Side-chain replacements in a minibinder against a bacterial response regulator

The target is a bacterial DNA-binding response regulator.

Target sequence: MLYDEKHILLIDDDERILSLLNTFLNQNGFITSSAKNSQEARSLLDYFEFDILIIDIMMPGETGLELLESLRKNNNIPIILLSAKGETSDKISGLELGADDYLSKPFEPKELLLRIKNLLSRNNLTEETTYEQRVKIGTKIFDLERMELQENNQVISLTTIETKLLKIFCSSPKTVIKRDRIISELGYKTGSNQRNERNVDVQVTRLRKKIEQDPKNPRFLKTIRGKGYRLLP

Starting binder sequence: SRRELIEEKAERRARHLKNIPEPSPGEREKLVDLIVKRFADNLPPFEFTDEDVRDVLEFIEEYFGVEVLDEDFERARAILNSR

In silico complex, binder last:
Amino acid sequence: MLYDEKHILLIDDDERILSLLNTFLNQNGFITSSAKNSQEARSLLDYFEFDILIIDIMMPGETGLELLESLRKNNNIPIILLSAKGETSDKISGLELGADDYLSKPFEPKELLLRIKNLLSRNNLTEETTYEQRVKIGTKIFDLERMELQENNQVISLTTIETKLLKIFCSSPKTVIKRDRIISELGYKTGSNQRNERNVDVQVTRLRKKIEQDPKNPRFLKTIRGKGYRLLP
Amino acid sequence: SRRELIEEKAERRARHLKNIPEPSPGEREKLVDLIVKRFADNLPPFEFTDEDVRDVLEFIEEYFGVEVLDEDFERARAILNSR
């Protein structure tokens, strides 16, 4: 799906609405998180990245407008407000406070979906892709064009296999890379699948010694048991 | 299978975790609880067995990179079955 893996935070004190929208948006390829109030929303924002926020205006305690105002002090994530029927002043106030769109209750879930897609489409068109050339891994940078790993403007020596392996991970960051794909890309020609997988595991161990501060407790190049490996820059 | 569904949800959701320095013990506990709640939000409405709870916690450690302790089991079970 075009919007696969985009992460939506739903903020509404009505658990029935949260459940309905979670199910609907999940079926349309989105990953969702829900919060019943502003405190839960802030906890989630502290730990997770979101591509769009859906905020109900009418919540007990801190209102959605107050939350919006607070978030906009240091946040420009797209925000859609959910407003009560007939509350024109709330829509105007929300847009002035920095909301990107609004939707009046009651609404069709499909209408919300279309507004989400519209906002995500606009943001995708403005994103830079410069990190594809240089990938930061903690204090180190892998330059995909030069095929060099650097720290503090000094080149860190890599073998040919280590370089190819790091390229595989840096070309698809945050993605689980299966051992079979690594075997194919490293050009292991013959031998049993067990031997080739063992060779991959050895090379990952060697690469960890070059990119991790503590190779025994890796932070960036993670093993995904039974599946392969993933680089989390 | 149920285990495979749980694993798929862990894998997809781990991509959105912020890169956070090693959390303090209190921060670690809060983070585990938040991640467990996300499983409840995004899995079909079924009752989580003790085996399911153990699977959730295993995949939290594996995919999110957050240390899971024995003490997390009872809280995770309560969160997952509080629906």
């Amino acid at each position: 799906m075009l919007y696969d893996e985009k992460h939506i935070l739903l903020i509404d004190d009505d658990e029935r609405i949260l459940s309905l929208l979670n199910t609907f948006l999940n079926q349309n390829g989105f990953i969702t998180s829900s919060a019943k109030n502003s405190q839960e929303a802030r906890s989630l924002l502290d730990y997770f990245e979101f591509d769009i926020l859906i905020i109900d205006i009418m919540m007990p305690g801190e209102t959605g407008l107050e939350l919006l105002e607070s978030l906009r002090k240091n946040n420009n994530i797209p925000i859609i407000l959910l407003s009560a029927k007939g509350e024109t002043s709330d829509k105007i106030s929300g847009l002035e406070l920095g909301a990107d769109d609004y939707l009046s209750k009651p609404f069709e879930p499909k209408e919300l979906l279309l507004r989400i897609k519209n906002l995500l489409s606009r943001n995708n068109l403005t994103e830079e892709t410069t990190y594809e050339q240089r990938v930061k891994i903690g204090t180190k940078i892998f330059d995909l064009e030069r095929m060099e790993l650097q720290e503090n403007n000094q080149v860190i020596s890599l073998t040919t296999i280590e370089t190819k392996l790091l390229k595989i991970f840096c070309s698809s960051p945050k993605t689980v890379i299966k051992r079979d794909r690594i075997i194919s890309e490293l050009g292991y020609k013959t031998g049993s699948n067990q031997r080739n997988e063992r060779n991959v595991d050895v090379q990952v161990t060697r690469l960890r010694k070059k990119i991790e501060q503590d190779p025994k407790n890796p932070r960036f190049l993670k093993t995904i048991r039974g599946k392969g490996y993933r680089l989390l820059p | 299978s149920r285990r495979e569904l749980i694993e798929e949800k862990a894998e997809r959701r781990a991509r959105h975790l912020k890169n956070i320095p090693e959390p303090s013990p209190g921060e670690r506990e809060k983070l585990v609880d938040l991640i467990v709640k996300r499983f409840a939000d995004n899995l079909p409405p079924f009752e989580f067995t003790d085996e399911d709870v153990r699977d959730v916690l295993e995949f939290i450690e594996e995919y999110f990179g957050v240390e899971v302790l024995d003490e997390d089991f009872e809280r995770a079970r309560a969160i997952l079955n509080s629906r």

All structures and outcomes here were computed, not measured, and each effect came from comparing predicted interfaces.

The first variant was K18R, in the loop after the binder's first helix. K18 hydrogen-bonded to the backbone of target L45, paired backbone to backbone with Y47, and lay against Y47, F48 and E49. With K18R applied, predicted binding was maintained, so the starting design remained the incumbent, the best design so far. Arginine preserved these contacts and added a hydrogen bond to the backbone of target F48. Both side chains are long and end in a positively charged hydrogen-bond donor, which probably made them interchangeable.

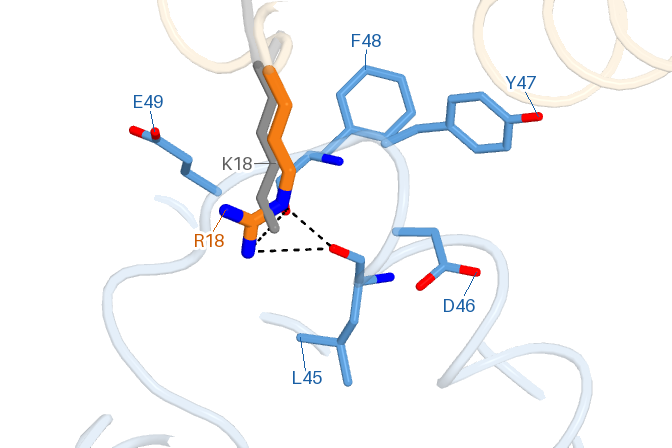
K18R near target L45, Y47, F48 and E49, with the old side chain gray, the new one orange and target residues blue. The close-ups each come from a single predicted structure, whose polar contacts are dashed; a bond that most other predictions lack is treated as absent in the text.

In the binder's second helix, L34V shortened a leucine that rested on target S43 and Y47. The interaction was predicted to keep the strength it had in the incumbent. Valine reached only Y47, the pose shifted, and binder L17 came against Y47 too. That adjustment may have compensated for the smaller side chain.

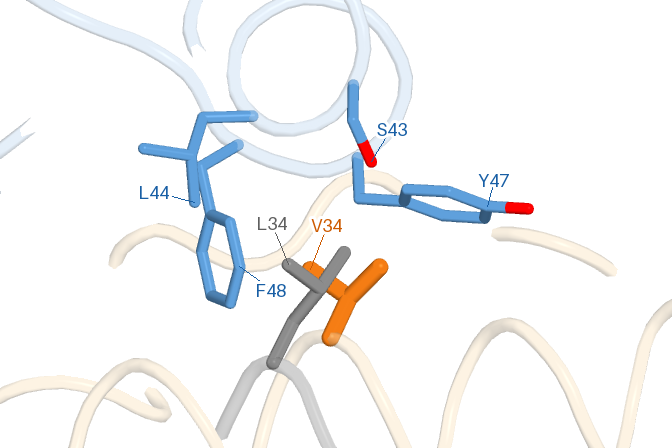
L34V with target S43, L44, Y47 and F48.

E62S, in the binder's third helix, replaced a glutamate that only grazed target I224 and R225. Compared with the incumbent, it produced equivalent predicted binding. Serine made no lasting contact with the target, suggesting that the glutamate had contributed little in this design.

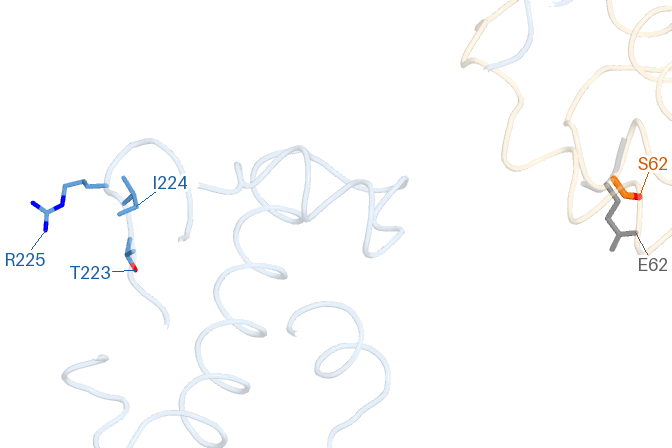
E62S with target T223, I224 and R225.

E27D shortened an acidic residue in the binder's second helix that had only a glancing contact with target Y47. Predicted binding was judged steady. Aspartate brushed Y47 just as lightly, and keeping the charge at so marginal a position presumably disturbed little.

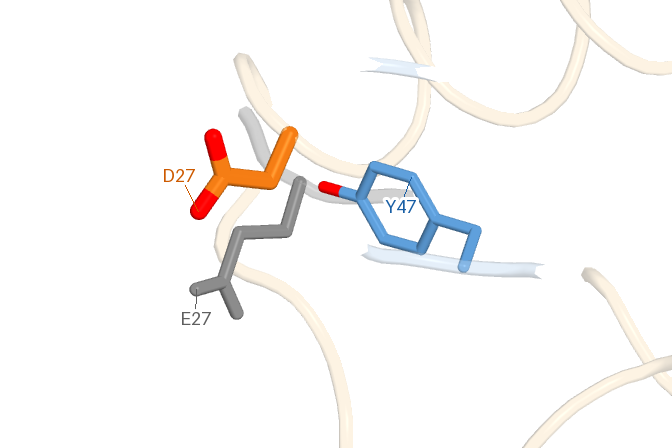
E27D beside target Y47.

K18I returned to the binder's loop lysine, which bonded to the backbone of target L45 and Y47 and lay along Y47, F48 and E49. With K18I in place, predicted binding fell. The variant could not be placed reliably on the target, so its contacts were unknown. Unlike lysine and arginine, isoleucine has no side-chain donor for a backbone carbonyl, and its branching close to the main chain may also have suited the loop poorly.

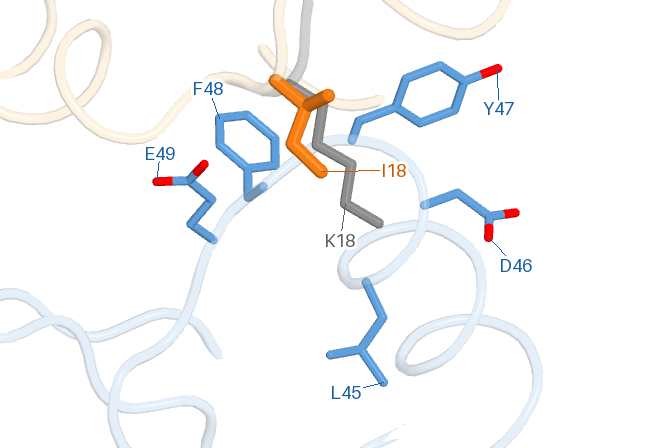
K18I with target L45, D46, Y47, F48 and E49.

E62G removed the binder side chain that skimmed target I224 and R225. With this replacement applied, binding was expected to be maintained. Glycine, like serine, had no persistent target contact, again implying that the starting design could do without this glutamate.

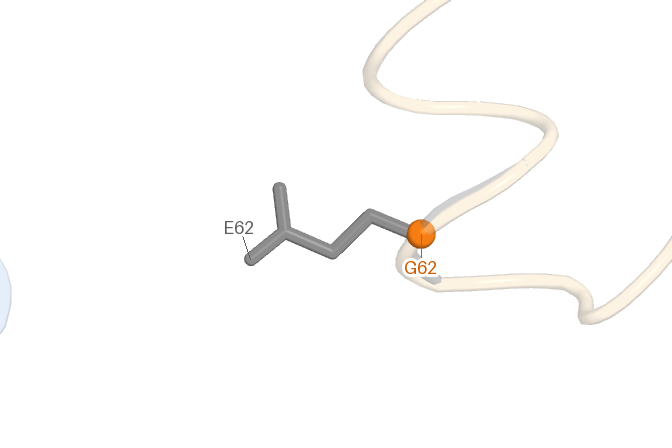
E62G, with the old binder laid onto the new pose and no target residue near enough to draw.

K30W put a large aromatic ring in the binder's second helix, where lysine had scarcely reached target Y47. The modelled interaction kept the strength of the incumbent. Tryptophan settled against target S43 and Y47, while binder L34 lost S43 and gained F48. The ring may have redistributed the packing more than it added to it.

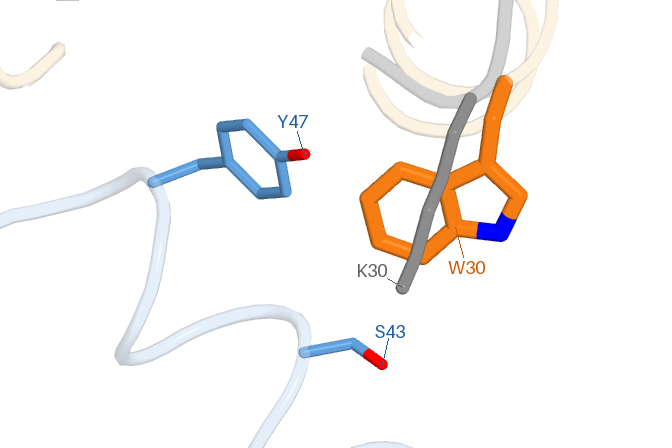
K30W with target S43 and Y47.

K30E reversed the charge of the same binder lysine, still only at the fringe of target Y47. Compared with the incumbent, it produced tighter predicted binding and became the new incumbent. Glutamate hydrogen-bonded to target S43 and Y47 and also lay against the tyrosine. Elsewhere, binder I35 gained contact with target F48, while binder K37 lost its salt bridge to target E40 and binder R38 lost contact with target L44. A carboxylate is a good acceptor for serine and tyrosine hydroxyls, which probably explains why it helped where tryptophan's bulk had not.

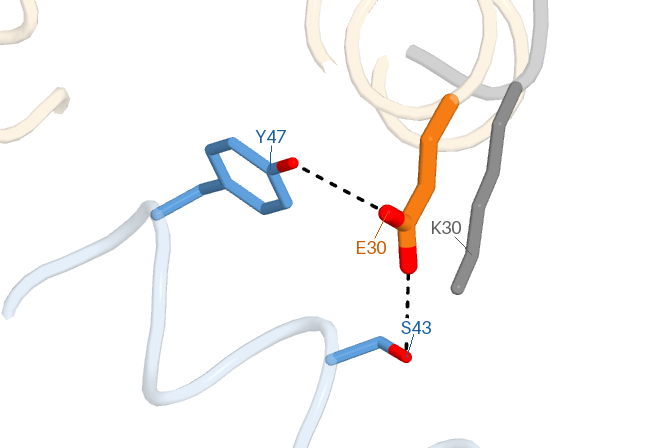
K30E with target S43 and Y47.

R13L, made on the K30E design, replaced an arginine in the binder's first helix that leaned on I31 in a target strand. Predicted binding was judged greatly improved, and K30E+R13L became the incumbent. Leucine kept the contact with target I31, and binder R12 joined it there. Binder R38 also gained contact with target S33 and a hydrogen bond to the backbone of target S34. Leucine can cover an isoleucine without bringing a charge against it, which may have helped this part of the binder settle.

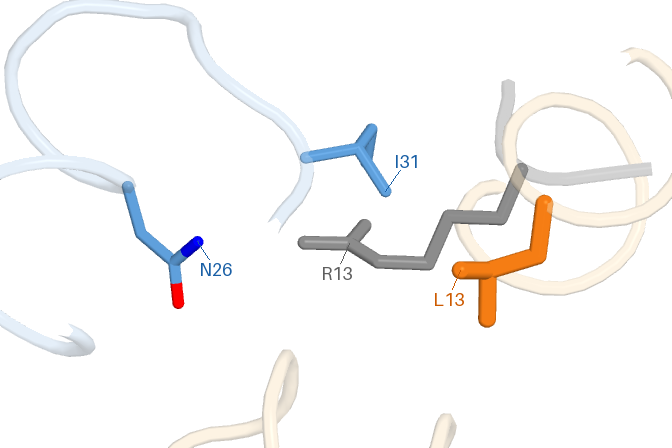
R13L with target N26 and I31.

E62Q exchanged the binder's glutamate for its neutral amide, at a position that in the incumbent rested on target I224. With E62Q in place, predicted binding fell sharply, and no dependable pose emerged. Serine and glycine had also removed the charge without a predicted cost, but in the starting design. The position may have mattered more in the newer design, though the contacts did not explain so large a loss.

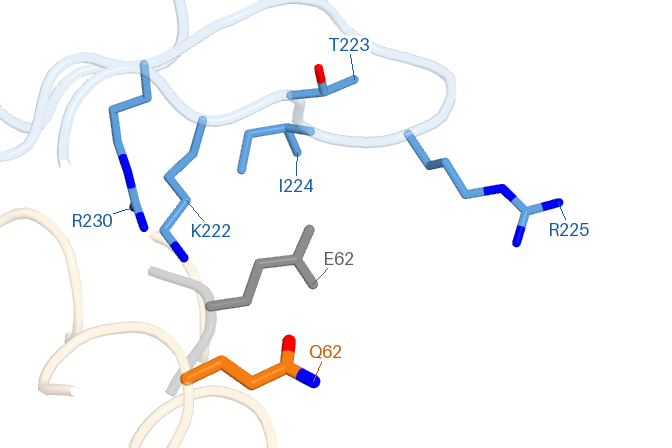
E62Q laid onto the earlier pose, with target I224, R225 and R230.

N42L replaced an asparagine in the binder's second helix that hydrogen-bonded to target N26 and to both the side chain and backbone of T32, while touching I31. With N42L applied, predicted binding was greatly reduced, and the complex could not be modelled with confidence. Leucine is close to asparagine in size, but its side chain neither donates nor accepts hydrogen bonds. It would probably have left those polar target groups without a partner.

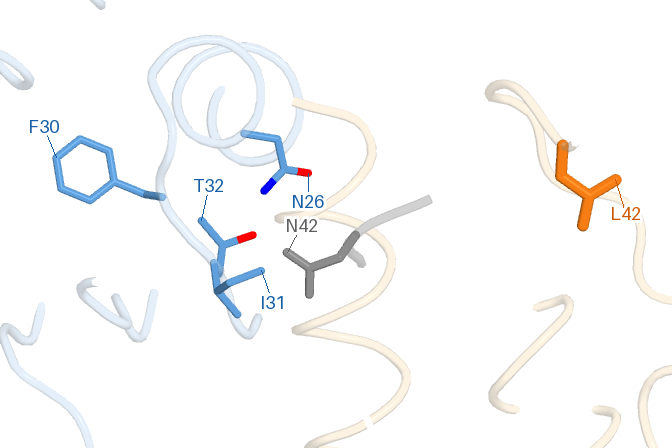
N42L laid onto the earlier pose, with target N26, I31 and T32.

E11D shortened a glutamate in the binder's first helix that lay against target V176. The interaction was predicted to lose much of its strength against the incumbent, and the binder's position became uncertain. Aspartate has less reach and is less favorable in a helix. Either could have contributed, but the contact with V176 hardly accounted for the size of the drop.

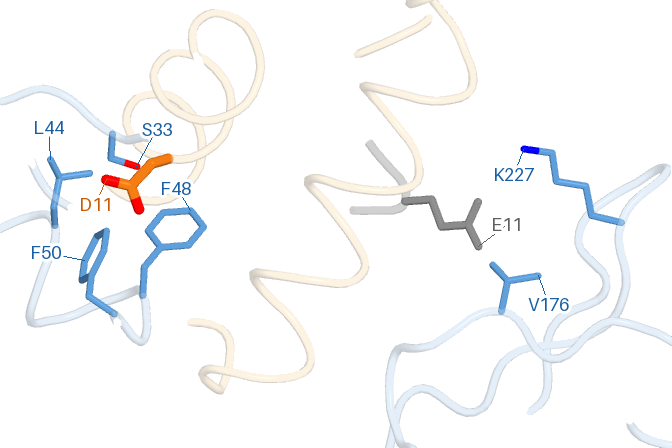
E11D laid onto the earlier pose, with target residues including F48, V176 and K227.

E62K placed a positive charge where the binder's glutamate met target I224. Compared with the incumbent, it produced far looser predicted binding, with no reliable pose. Repulsion from nearby target arginines was conceivable, but would not explain the similar result with neutral glutamine. Since the small residues had been tried only in the starting design, the effect of the side chain could not be separated from that of the background.

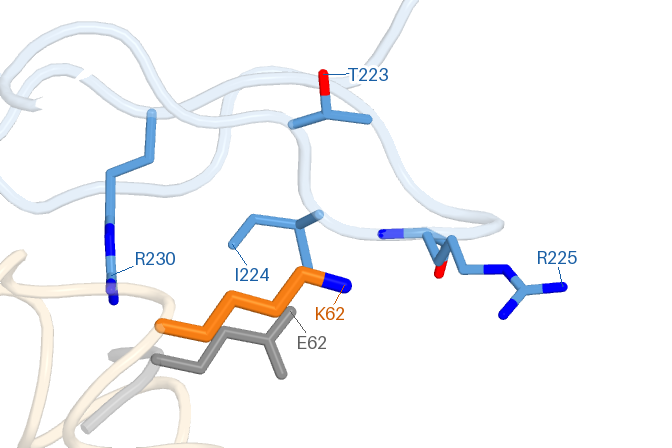
E62K laid onto the earlier pose, with target I224, R225 and R230.

R38M changed an arginine in the binder's second helix that hydrogen-bonded to target S33 and the backbone of target S34, and lay against S33, L44 and F48. Predicted binding was judged improved, and the replacement joined K30E+R13L in the incumbent. Methionine gave up the hydrogen bonds but stayed against L44 and F48. Binder K37 took up bonding to the backbone of target S34, binder L31 reached target F48, and binder D41 gained packing on target N22 while losing it on S34. A flexible, uncharged side chain probably suited the hydrophobic L44 and F48 better, especially with a neighbor satisfying the target backbone.

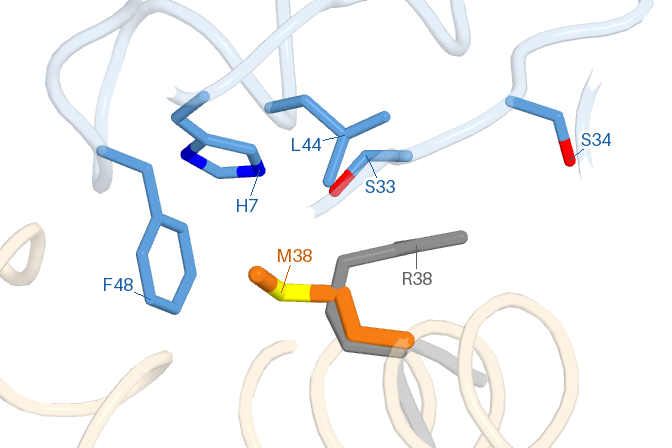
R38M with target S33, S34, L44 and F48.

K18I was then made on this incumbent, in which the binder's lysine still bonded to the backbone of target L45 and Y47 and lay along Y47, F48 and E49. With K18I in place, predicted binding fell steeply, and again no trustworthy pose was found. A loss in both backgrounds strengthened the inference that this position needed a long side chain able to donate a hydrogen bond.

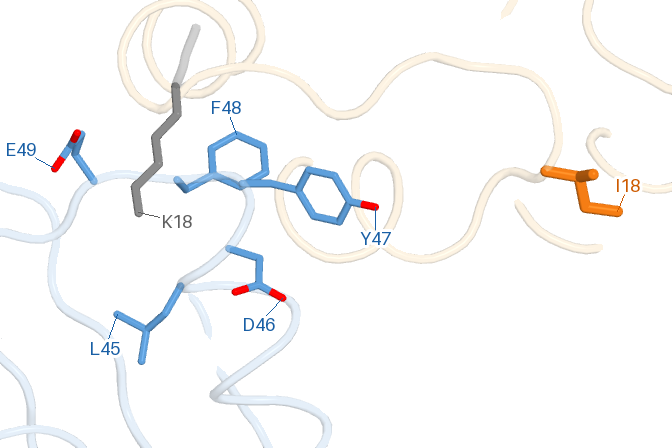
K18I laid onto the earlier pose, with target L45, Y47, F48 and E49.

R83A trimmed the binder's C-terminal arginine, a loop residue in only faint contact with target N22. With R83A applied, predicted binding was greatly reduced, and the placement of the binder was left in doubt. So slight a contact did not explain the result.

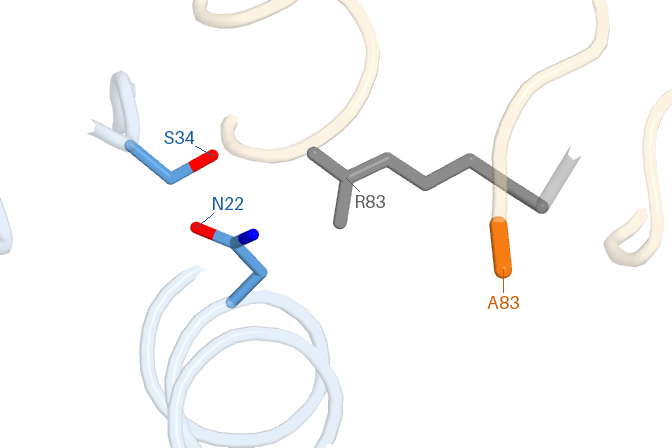
R83A laid onto the earlier pose, with target N22 and S34.

H16F replaced a histidine in the binder's first helix that rested on target H7 and paired backbone to backbone with target E49. The interaction was predicted to be far weaker than the incumbent's, and no convincing pose was obtained. Phenylalanine could in principle keep the backbone bond, so the side chain was the likelier cause. Its larger, nonpolar ring may have fitted poorly beside the polar H7 and E49.

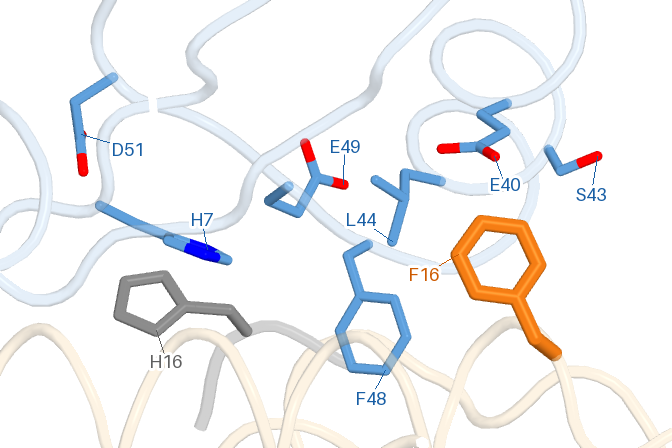
H16F laid onto the earlier pose, with target H7, F48, E49 and D51.

The best design overall was therefore R13L+K30E+R38M. Its predicted binding was far better than that of the starting design, and its interface was modelled with confidence.

Final binder sequence: SRRELIEEKAERLARHLKNIPEPSPGEREELVDLIVKMFADNLPPFEFTDEDVRDVLEFIEEYFGVEVLDEDFERARAILNSR

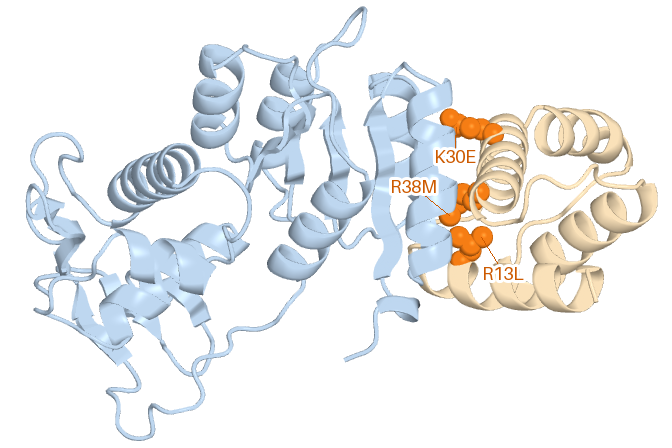
The whole final complex, with the target pale blue, the binder pale orange and side chains that differ from the start as orange spheres.

The predictions favored a hydrophobic center around target L44, Y47 and F48, covered by binder L17, I20, L31, L34, I35, M38 and F64. Within it, methionine was preferred to arginine at binder position 38, and valine was tolerated at 34 in the starting design. Leucine was likewise preferred to arginine at binder position 13, against target I31.

Around that center, the predictions favored matched polar groups: glutamate at binder position 30 for target S43 and Y47, lysine or arginine at 18 for the target backbone near L45, asparagine at 42 for target N26 and T32, and histidine at 16 beside target H7. They argued against the nonpolar replacements tried at binder positions 16, 18 and 42, and gave no reward for aromatic bulk at 30. In the later designs they also favored leaving binder E11, E62 and R83 alone, although the contacts of those residues did not reveal why.